# Side-chain swaps in a nanobody against ribosomal protein bS20

The target is small ribosomal subunit protein bS20 from Clostridia.

Target sequence: MPNIKSAKKRVRQTEKRTLHNNRLKTQMRYTVKKFNEALNSSDSENIKECFSNAVKVIDKAVSKGIIHKNTAARKKSSLHRKLTEANTSAS

Starting nanobody, numbered sequentially along the chain: EVQLVESGGGLVQAGGSLRLFCAASGFTVSDNIIAWLRQAPGKRREWVALIHYNGETFYADSVKDRFTISRDNAKNTVSLQMNSLKPEDTAIYFCARIDFSLASLWGQGTQVTVSS

Folding the sequences together gives this model.
């Protein structure tokens, strides 16, 4: 039978995991937001850097088990679509 | 000179298949992001498929599992295999080099017409 110490340990580990996951989810949203903002500029190096950062954080979220690989593929697909659409608007 | 030329368009019946080709000159397709887009009459140009220089491929939801983008580095071409074609796939199809300067290179397009 689990004892009271085992139950307390599981609760604390769940709380720590939840806080860590929320920080990564917030980081993902932030990097995607920065990329979308960068697309409104003419600064190609900043656009490239923001794109790369968003992809890195999405891939990190998969490795940490925060999101499924299929979810990451959809998020990366959205990034590529937005880059492509920005290319068509600039033409 | 740097150029993209699309080919392979034509008239096809619904349910049929067609393969489009995009030939590049003046640059290497494998070092670049190459996309297919399409524009139907009276509609905005829409993204269809993309191949990243690392080989990853991405598709619009409307064509996923029906279309396949691929690359032939020896011929310096990108192709789009289109299966299970529908009348709503009727459009001019363009290939493009996509970059972060947002100064993309476009072909002239190839017409695909899908009849019911």
């Amino acid at each position: 039978m689990p004892n009271i110490k085992s139950a307390k340990k599981r609760v604390r580990q769940t709380e720590k995991r939840t806080l860590h996951n929320n920080r990564l989810k917030t980081q993902m949203r932030y990097t995607v937001k920065k990329f979308n903002e960068a697309l409104n500029s003419s600064d190609s190096e900043n656009i490239k850097e923001c794109f790369s950062n968003a992809v890195k954080v999405i891939d990190k979220a998969v490795s940490k088990g925060i999101i499924h690989k299929n979810t990451a593929a959809r998020k990366k697909s959205s990034l590529h679509r937005k880059l492509t659409e920005a290319n068509t608007s600039a033409s | 000179e740097v150029q993209l030329v699309e080919s392979g368009g034509g008239l096809v019946q619904a349910g049929g298949s067609l393969r489009l080709f995009c030939a590049a000159s003046g640059f290497t397709v494998s070092d670049n992001i190459i996309a297919w887009l399409r524009q139907a009459p009276g509609k905005r140009r829409e993204w269809v498929a993309l191949i990243h220089y690392n080989g990853e491929t991405f598709y619009a939801d409307s064509v996923k599992d029906r279309f396949t983008i691929s690359r032939d580095n020896a011929k310096n071409t990108v192709s789009l295999q289109m299966n299970s074609l529908k009348p709503e796939d009727t459009a001019i199809y363009f290939c493009a080099r996509i970059d972060f300067s947002l100064a993309s290179l476009w072909g002239q397009g190839t017409q695909v017409t899908v009849s019911s």

All structures and binding outcomes here are computed predictions, with no affinity measurements behind them.

## 1. F58T and I98K

Together, F58T and I98K are predicted to be strongly deleterious relative to the starting design, our first baseline. The binder's Phe58, in CDR2, lies against target Lys76, Ser77 and His80, while its Ile98, in CDR3, meets Leu83, Thr84 and Asn87. The variant cannot be placed reliably on the target, so its contacts are unknown. Threonine removes a broad aromatic surface and lysine brings charge to a greasy contact; either could be responsible.

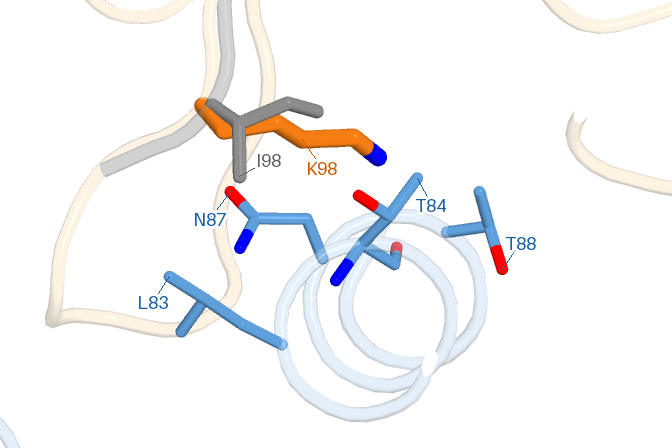
I98K laid onto the earlier pose near Leu83, Thr84 and Asn87, with the old side chain gray, the new one orange and target residues blue. Each close-up shows one of several predicted models, with close polar atoms joined by dashes; the text counts only contacts that most of the models share.

## 2. L102Y

With L102Y, predicted binding is much weaker. Leu102, in the binder's CDR3, makes nonpolar contact with target Ile47 and Ala86. Tyrosine is longer and more rigid, but the variant has no trustworthy modelled pose, so the contacts cannot tell us whether its shape is at fault.

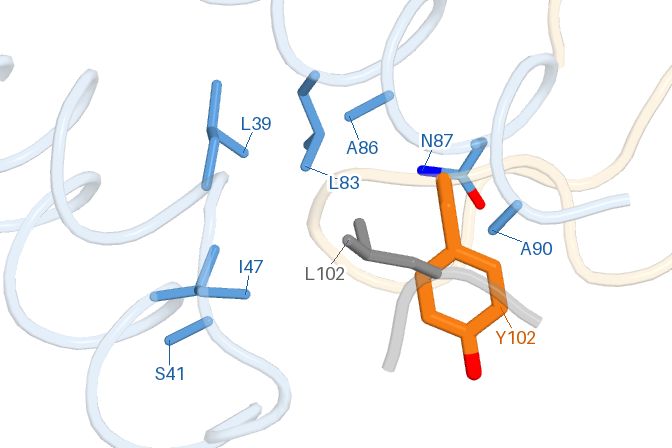
L102Y laid onto the earlier pose, near target Leu39, Ile47 and Ala86.

## 3. S101P

S101P scores far below the baseline. The binder's Ser101 only grazes target Ser44, and the proline variant's position on the target is uncertain. So light a contact does not explain the loss. Proline restricts the backbone and removes an amide hydrogen, which may disturb CDR3 between Phe100 and Leu102, both of which touch the target.

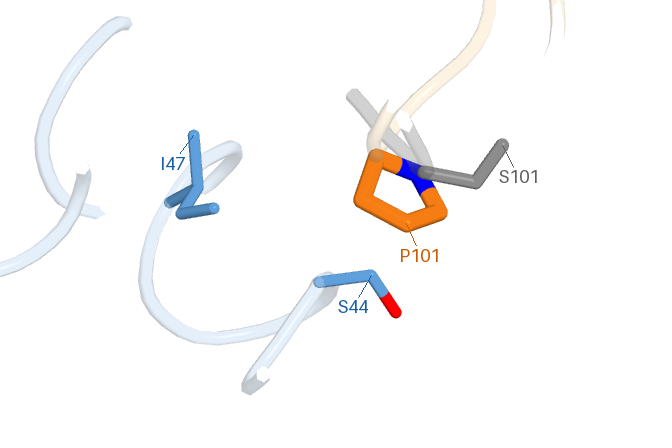
S101P beside target Ser44 and Ile47.

## 4. H52S and L102P

The combination of H52S and L102P is predicted to be neutral. In the binder's CDR2, His52 rests against target His80; serine keeps that contact and adds a hydrogen bond. Pro102 gives up leucine's contact with target Ile47 and only brushes Ser44, Ala86, Asn87 and Ala90. Meanwhile, the binder's Ile33 gains contact with target Phe51. Gains and losses may cancel, but the two swaps cannot be judged separately. Neither is kept.

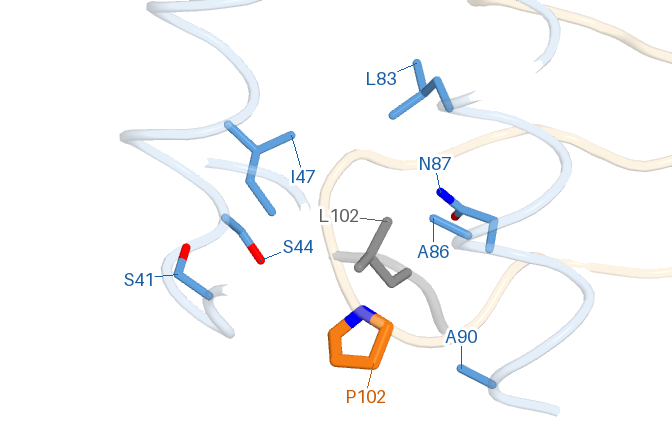
L102P near target Ser44, Ile47, Ala86, Asn87 and Ala90.

## 5. Y59G

Y59G is predicted to be beneficial. This CDR2 position barely reaches target Ser77 as either tyrosine or glycine, so the contacts offer no explanation. Glycine allows more backbone conformations and might let the neighboring Phe58 settle more comfortably, though that is conjecture. Gly59 joins the baseline.

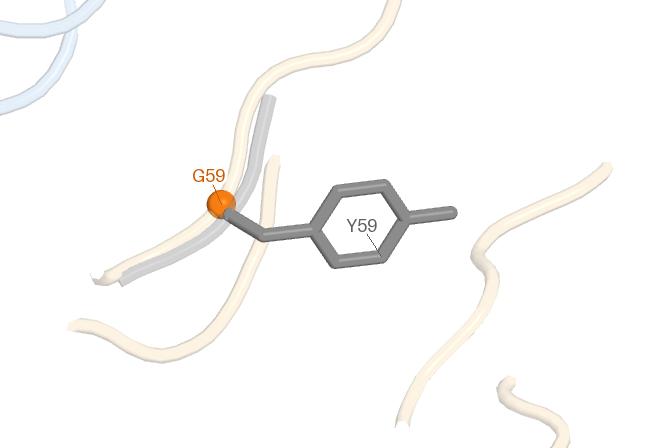
Y59G, with no target residue close enough to be drawn.

## 6. F100L

Predicted binding is weaker with F100L. The ring of Phe100, in the binder's CDR3, spans target Ile47, Lys48, Phe51 and Leu83, a largely hydrophobic patch if we include lysine's hydrocarbon stem. Leucine keeps Lys48, Phe51 and Leu83 but loses Ile47. The binder's Leu102 picks up contacts with target Ser42, Asn87 and Ala90, which evidently do not compensate. Hydrophobicity alone seems insufficient at position 100, where the ring's breadth probably matters too.

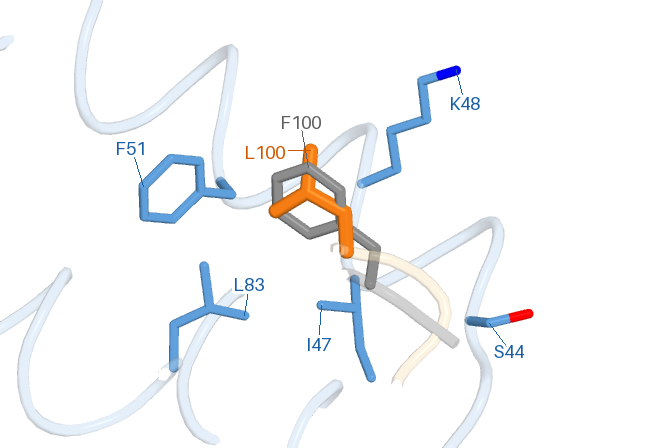
F100L among target Ile47, Lys48, Phe51 and Leu83.

## 7. S104G

S104G scores above the baseline. Ser104, in the binder's CDR3, touches target Asn87 and hydrogen-bonds to its backbone. Glycine has no side chain to offer, yet a backbone hydrogen bond still links it to Asn87. The serine hydroxyl therefore looks dispensable, and glycine may let the loop approach with less strain. The baseline now carries Y59G and S104G.

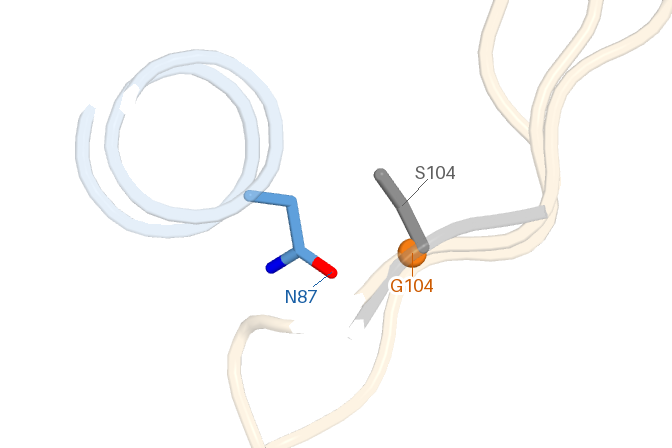
S104G next to target Asn87.

## 8. N54R

N54R is predicted to be harmless, though it brings no clear gain. Neither the original asparagine nor the arginine at this CDR2 position holds a persistent contact with the target. A long, charged side chain without a partner can simply remain in solvent, which would fit this result. The baseline keeps Asn54.

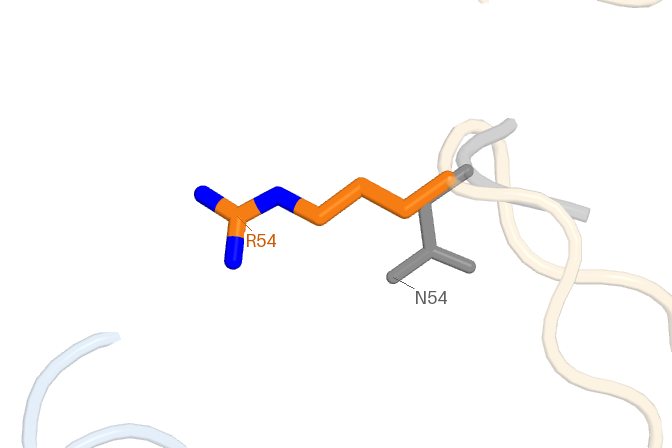
N54R, with no target residue near enough to appear.

## 9. L102Y

On the baseline containing Gly59 and Gly104, L102Y is predicted to be neutral. Tyrosine retains leucine's contacts with target Ile47 and Ala86, extends to Leu39, Asn87 and Ala90, and hydrogen-bonds to the backbone of Leu39. However, the binder's Gly104 loses its hydrogen bond to target Asn87, perhaps offsetting the gain.

The same swap scored far below the starting design in variant 2, so its predicted effect appears to depend on the surrounding sequence. Leu102 stays.

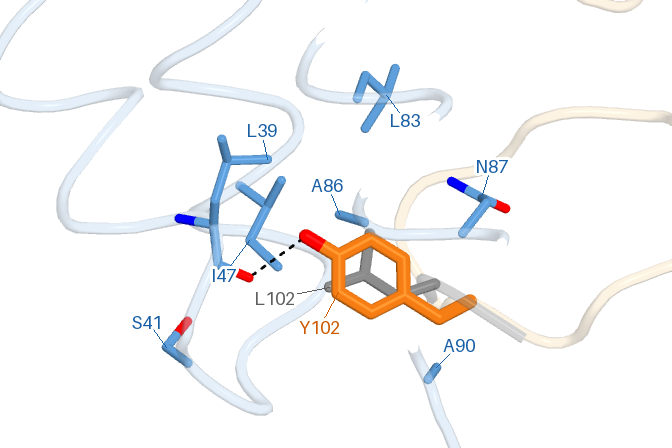
L102Y near target Leu39, Ile47, Ala86, Asn87 and Ala90.

## 10. F100V and S101A

Pairing F100V with S101A is predicted to be very harmful. The binder's Val100 still reaches target Lys48 and Leu83 but loses Ile47 and Phe51. Ala101 skims target Ser44, much as serine does. The visible loss is at position 100 and echoes the leucine result, although a contribution from alanine cannot be excluded. Both swaps are dropped.

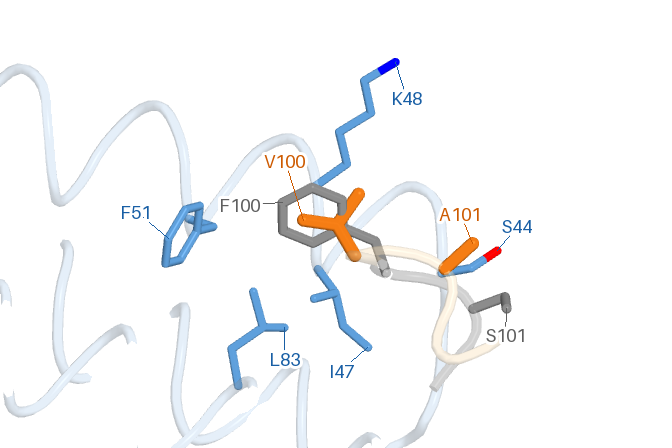
F100V and S101A facing target Ser44, Ile47, Lys48, Phe51 and Leu83.

## 11. L50Y and L102V

The variant with L50Y and L102V falls far below the baseline in predicted binding. The binder's Leu50, in CDR2, normally sits against target His80, and Leu102 against Ile47 and Ala86. No dependable pose emerges for the variant. Tyrosine might crowd His80, or the shorter, branched valine might fit its patch poorly, but this pair cannot distinguish those possibilities.

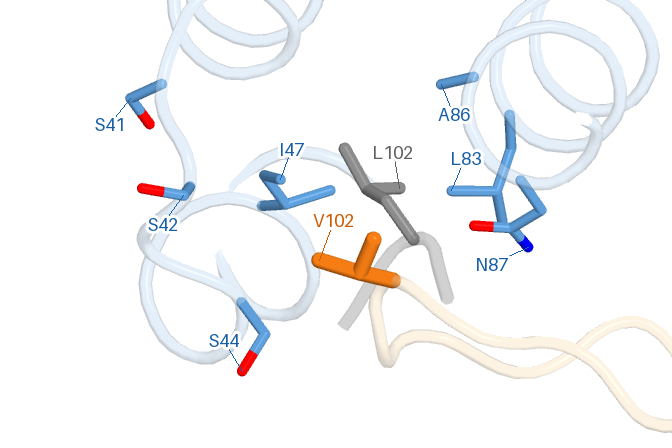
L102V near target Ile47, Leu83, Ala86 and Asn87.

## 12. I33V

I33V is predicted to be deleterious. Ile33, in the binder's CDR1, makes only glancing contact with target Leu83, and valine, one carbon smaller, has no lasting target contact. That carbon may help close the edge of the hydrophobic patch or support the neighboring loops. Even a marginal contact position can matter, and Ile33 is retained.

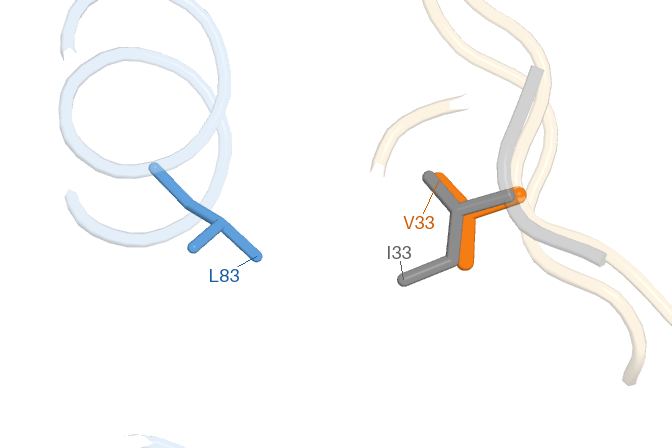
I33V beside target Leu83.

## 13. L102A

With L102A, the design scores far below the baseline. The binder's Ala102 loses target Ile47 and only lightly meets Ala86, Asn87, Ala90 and Ser91. A methyl group probably leaves too much of this surface uncovered. Losing Ile47 need not be decisive, since the neutral variant with Pro102 also loses it, but that variant gains contacts elsewhere and carries a second swap.

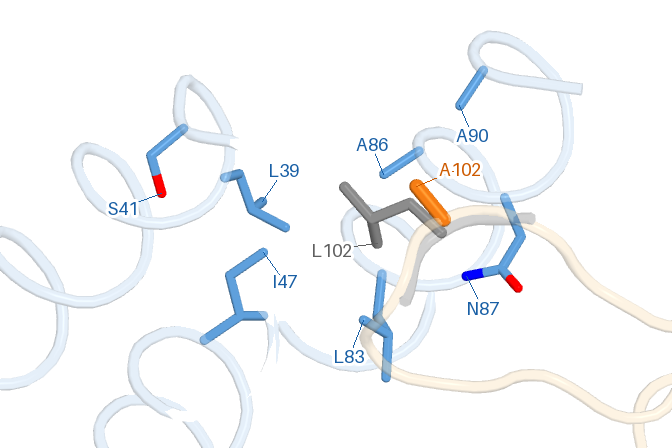
L102A near target Ile47, Ala86, Asn87 and Ala90.

## 14. F58L

F58L makes predicted binding much weaker. Leucine at this CDR2 position preserves contact with target Ser77 and His80 but no longer reaches Lys76. A flat phenyl ring can cover both a lysine stem and a histidine, which the smaller leucine apparently cannot. This also makes F58T a plausible contributor to the loss in variant 1, without clearing I98K.

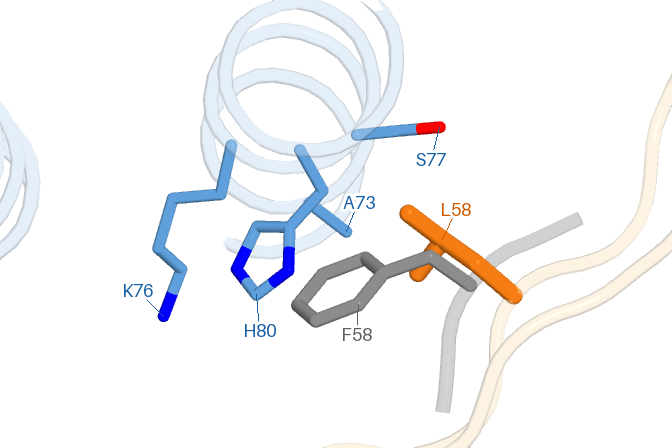
F58L facing target Lys76, Ser77 and His80.

## 15. H52N and N54R

Together, H52N and N54R are predicted to be helpful. In the binder's CDR2, Asn52 replaces histidine's packing against target His80 with a hydrogen bond. Arg54 forms a salt bridge with target Asp59, where asparagine had no regular partner, though it also comes near the like-charged Lys76.

N54R alone is neutral on this same baseline and forms no such bridge. Asn52 may therefore give arginine the room or loop geometry to reach Asp59. Because H52N is not tested alone, its own bond could also account for the gain. Both swaps enter the baseline.

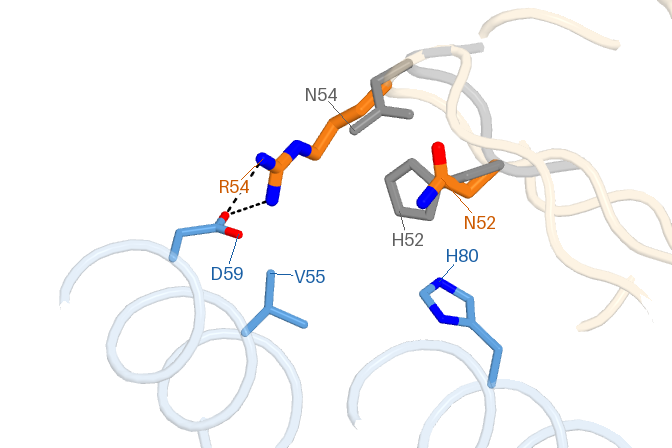
H52N and N54R near target Val55, Asp59 and His80.

## 16. F100V

On its own, F100V scores below the updated baseline. The binder's Val100 touches target Ile47 and Lys48 but loses Phe51 and Leu83. It keeps a different part of the patch than in variant 10, yet in neither case covers all of it. As with leucine, the likely problem is too little side chain for a wide surface, so Phe100 remains.

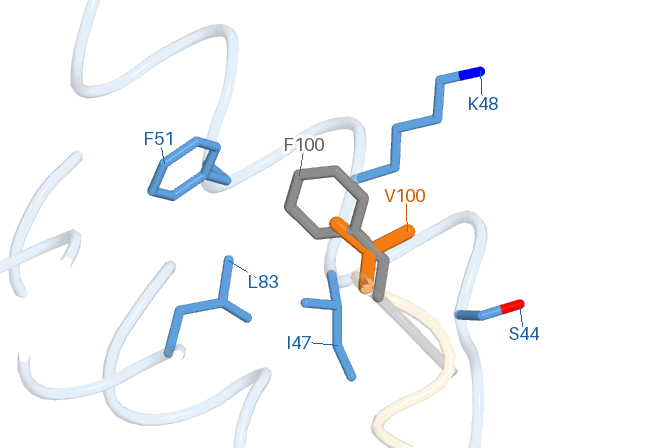
F100V among target Ile47, Lys48, Phe51 and Leu83.

## What the predictions favor for bS20

The best design is variant 15, carrying H52N, N54R, Y59G and S104G. Its predicted binding is much stronger than that of the starting nanobody, and its interface is modelled with confidence.

Final sequence: EVQLVESGGGLVQAGGSLRLFCAASGFTVSDNIIAWLRQAPGKRREWVALINYRGETFGADSVKDRFTISRDNAKNTVSLQMNSLKPEDTAIYFCARIDFSLAGLWGQGTQVTVSS

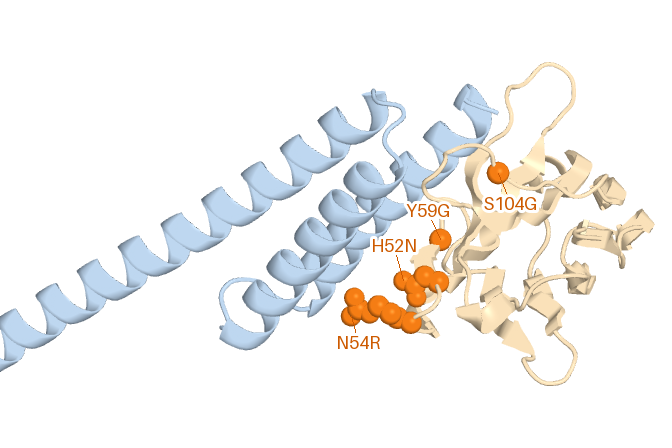
The whole final complex, with the target pale blue, the binder pale orange and the side chains that differ from the start as orange spheres.

The predictions favor phenylalanine at two binder positions on this mostly helical site. Phe100 covers target Ile47, Lys48, Phe51 and Leu83, while Phe58 covers Lys76, Ser77 and His80. Position 102 suits a substantial hydrophobic side chain facing target Ile47 and Ala86, with leucine the most dependable choice and tyrosine tolerated in one background. Isoleucine is preferred over valine at position 33.

Around these, the binder's Ile98 meets target Leu83, Thr84 and Asn87, and Leu50 meets His80; both are changed only in paired swaps, so their individual importance is uncertain. Framework residues Leu37, Trp47 and Trp106 add nonpolar surface along target Arg81, Thr84 and Thr88, and go untested.

Polar groups appear useful where they have a partner. The binder's Asn52 and Arg54 are favored as a pair, engaging target His80 and Asp59. Its Glu56 forms a salt bridge with target Lys76, although like charges also sit close here: Glu56 near Asp59, and Arg54 near Lys76. Asp99 and Gly104 make backbone hydrogen bonds with target Asn87. Glycine is favored at binder positions 59 and 104, possibly for backbone freedom.

The predictions argue against smaller aliphatic replacements for either phenylalanine, valine at 33, proline at 101 and alanine at 102, and against the pairs F58T with I98K and L50Y with L102V. They favor keeping the hydrophobic patches fully covered while adjusting the polar contacts and backbone around them.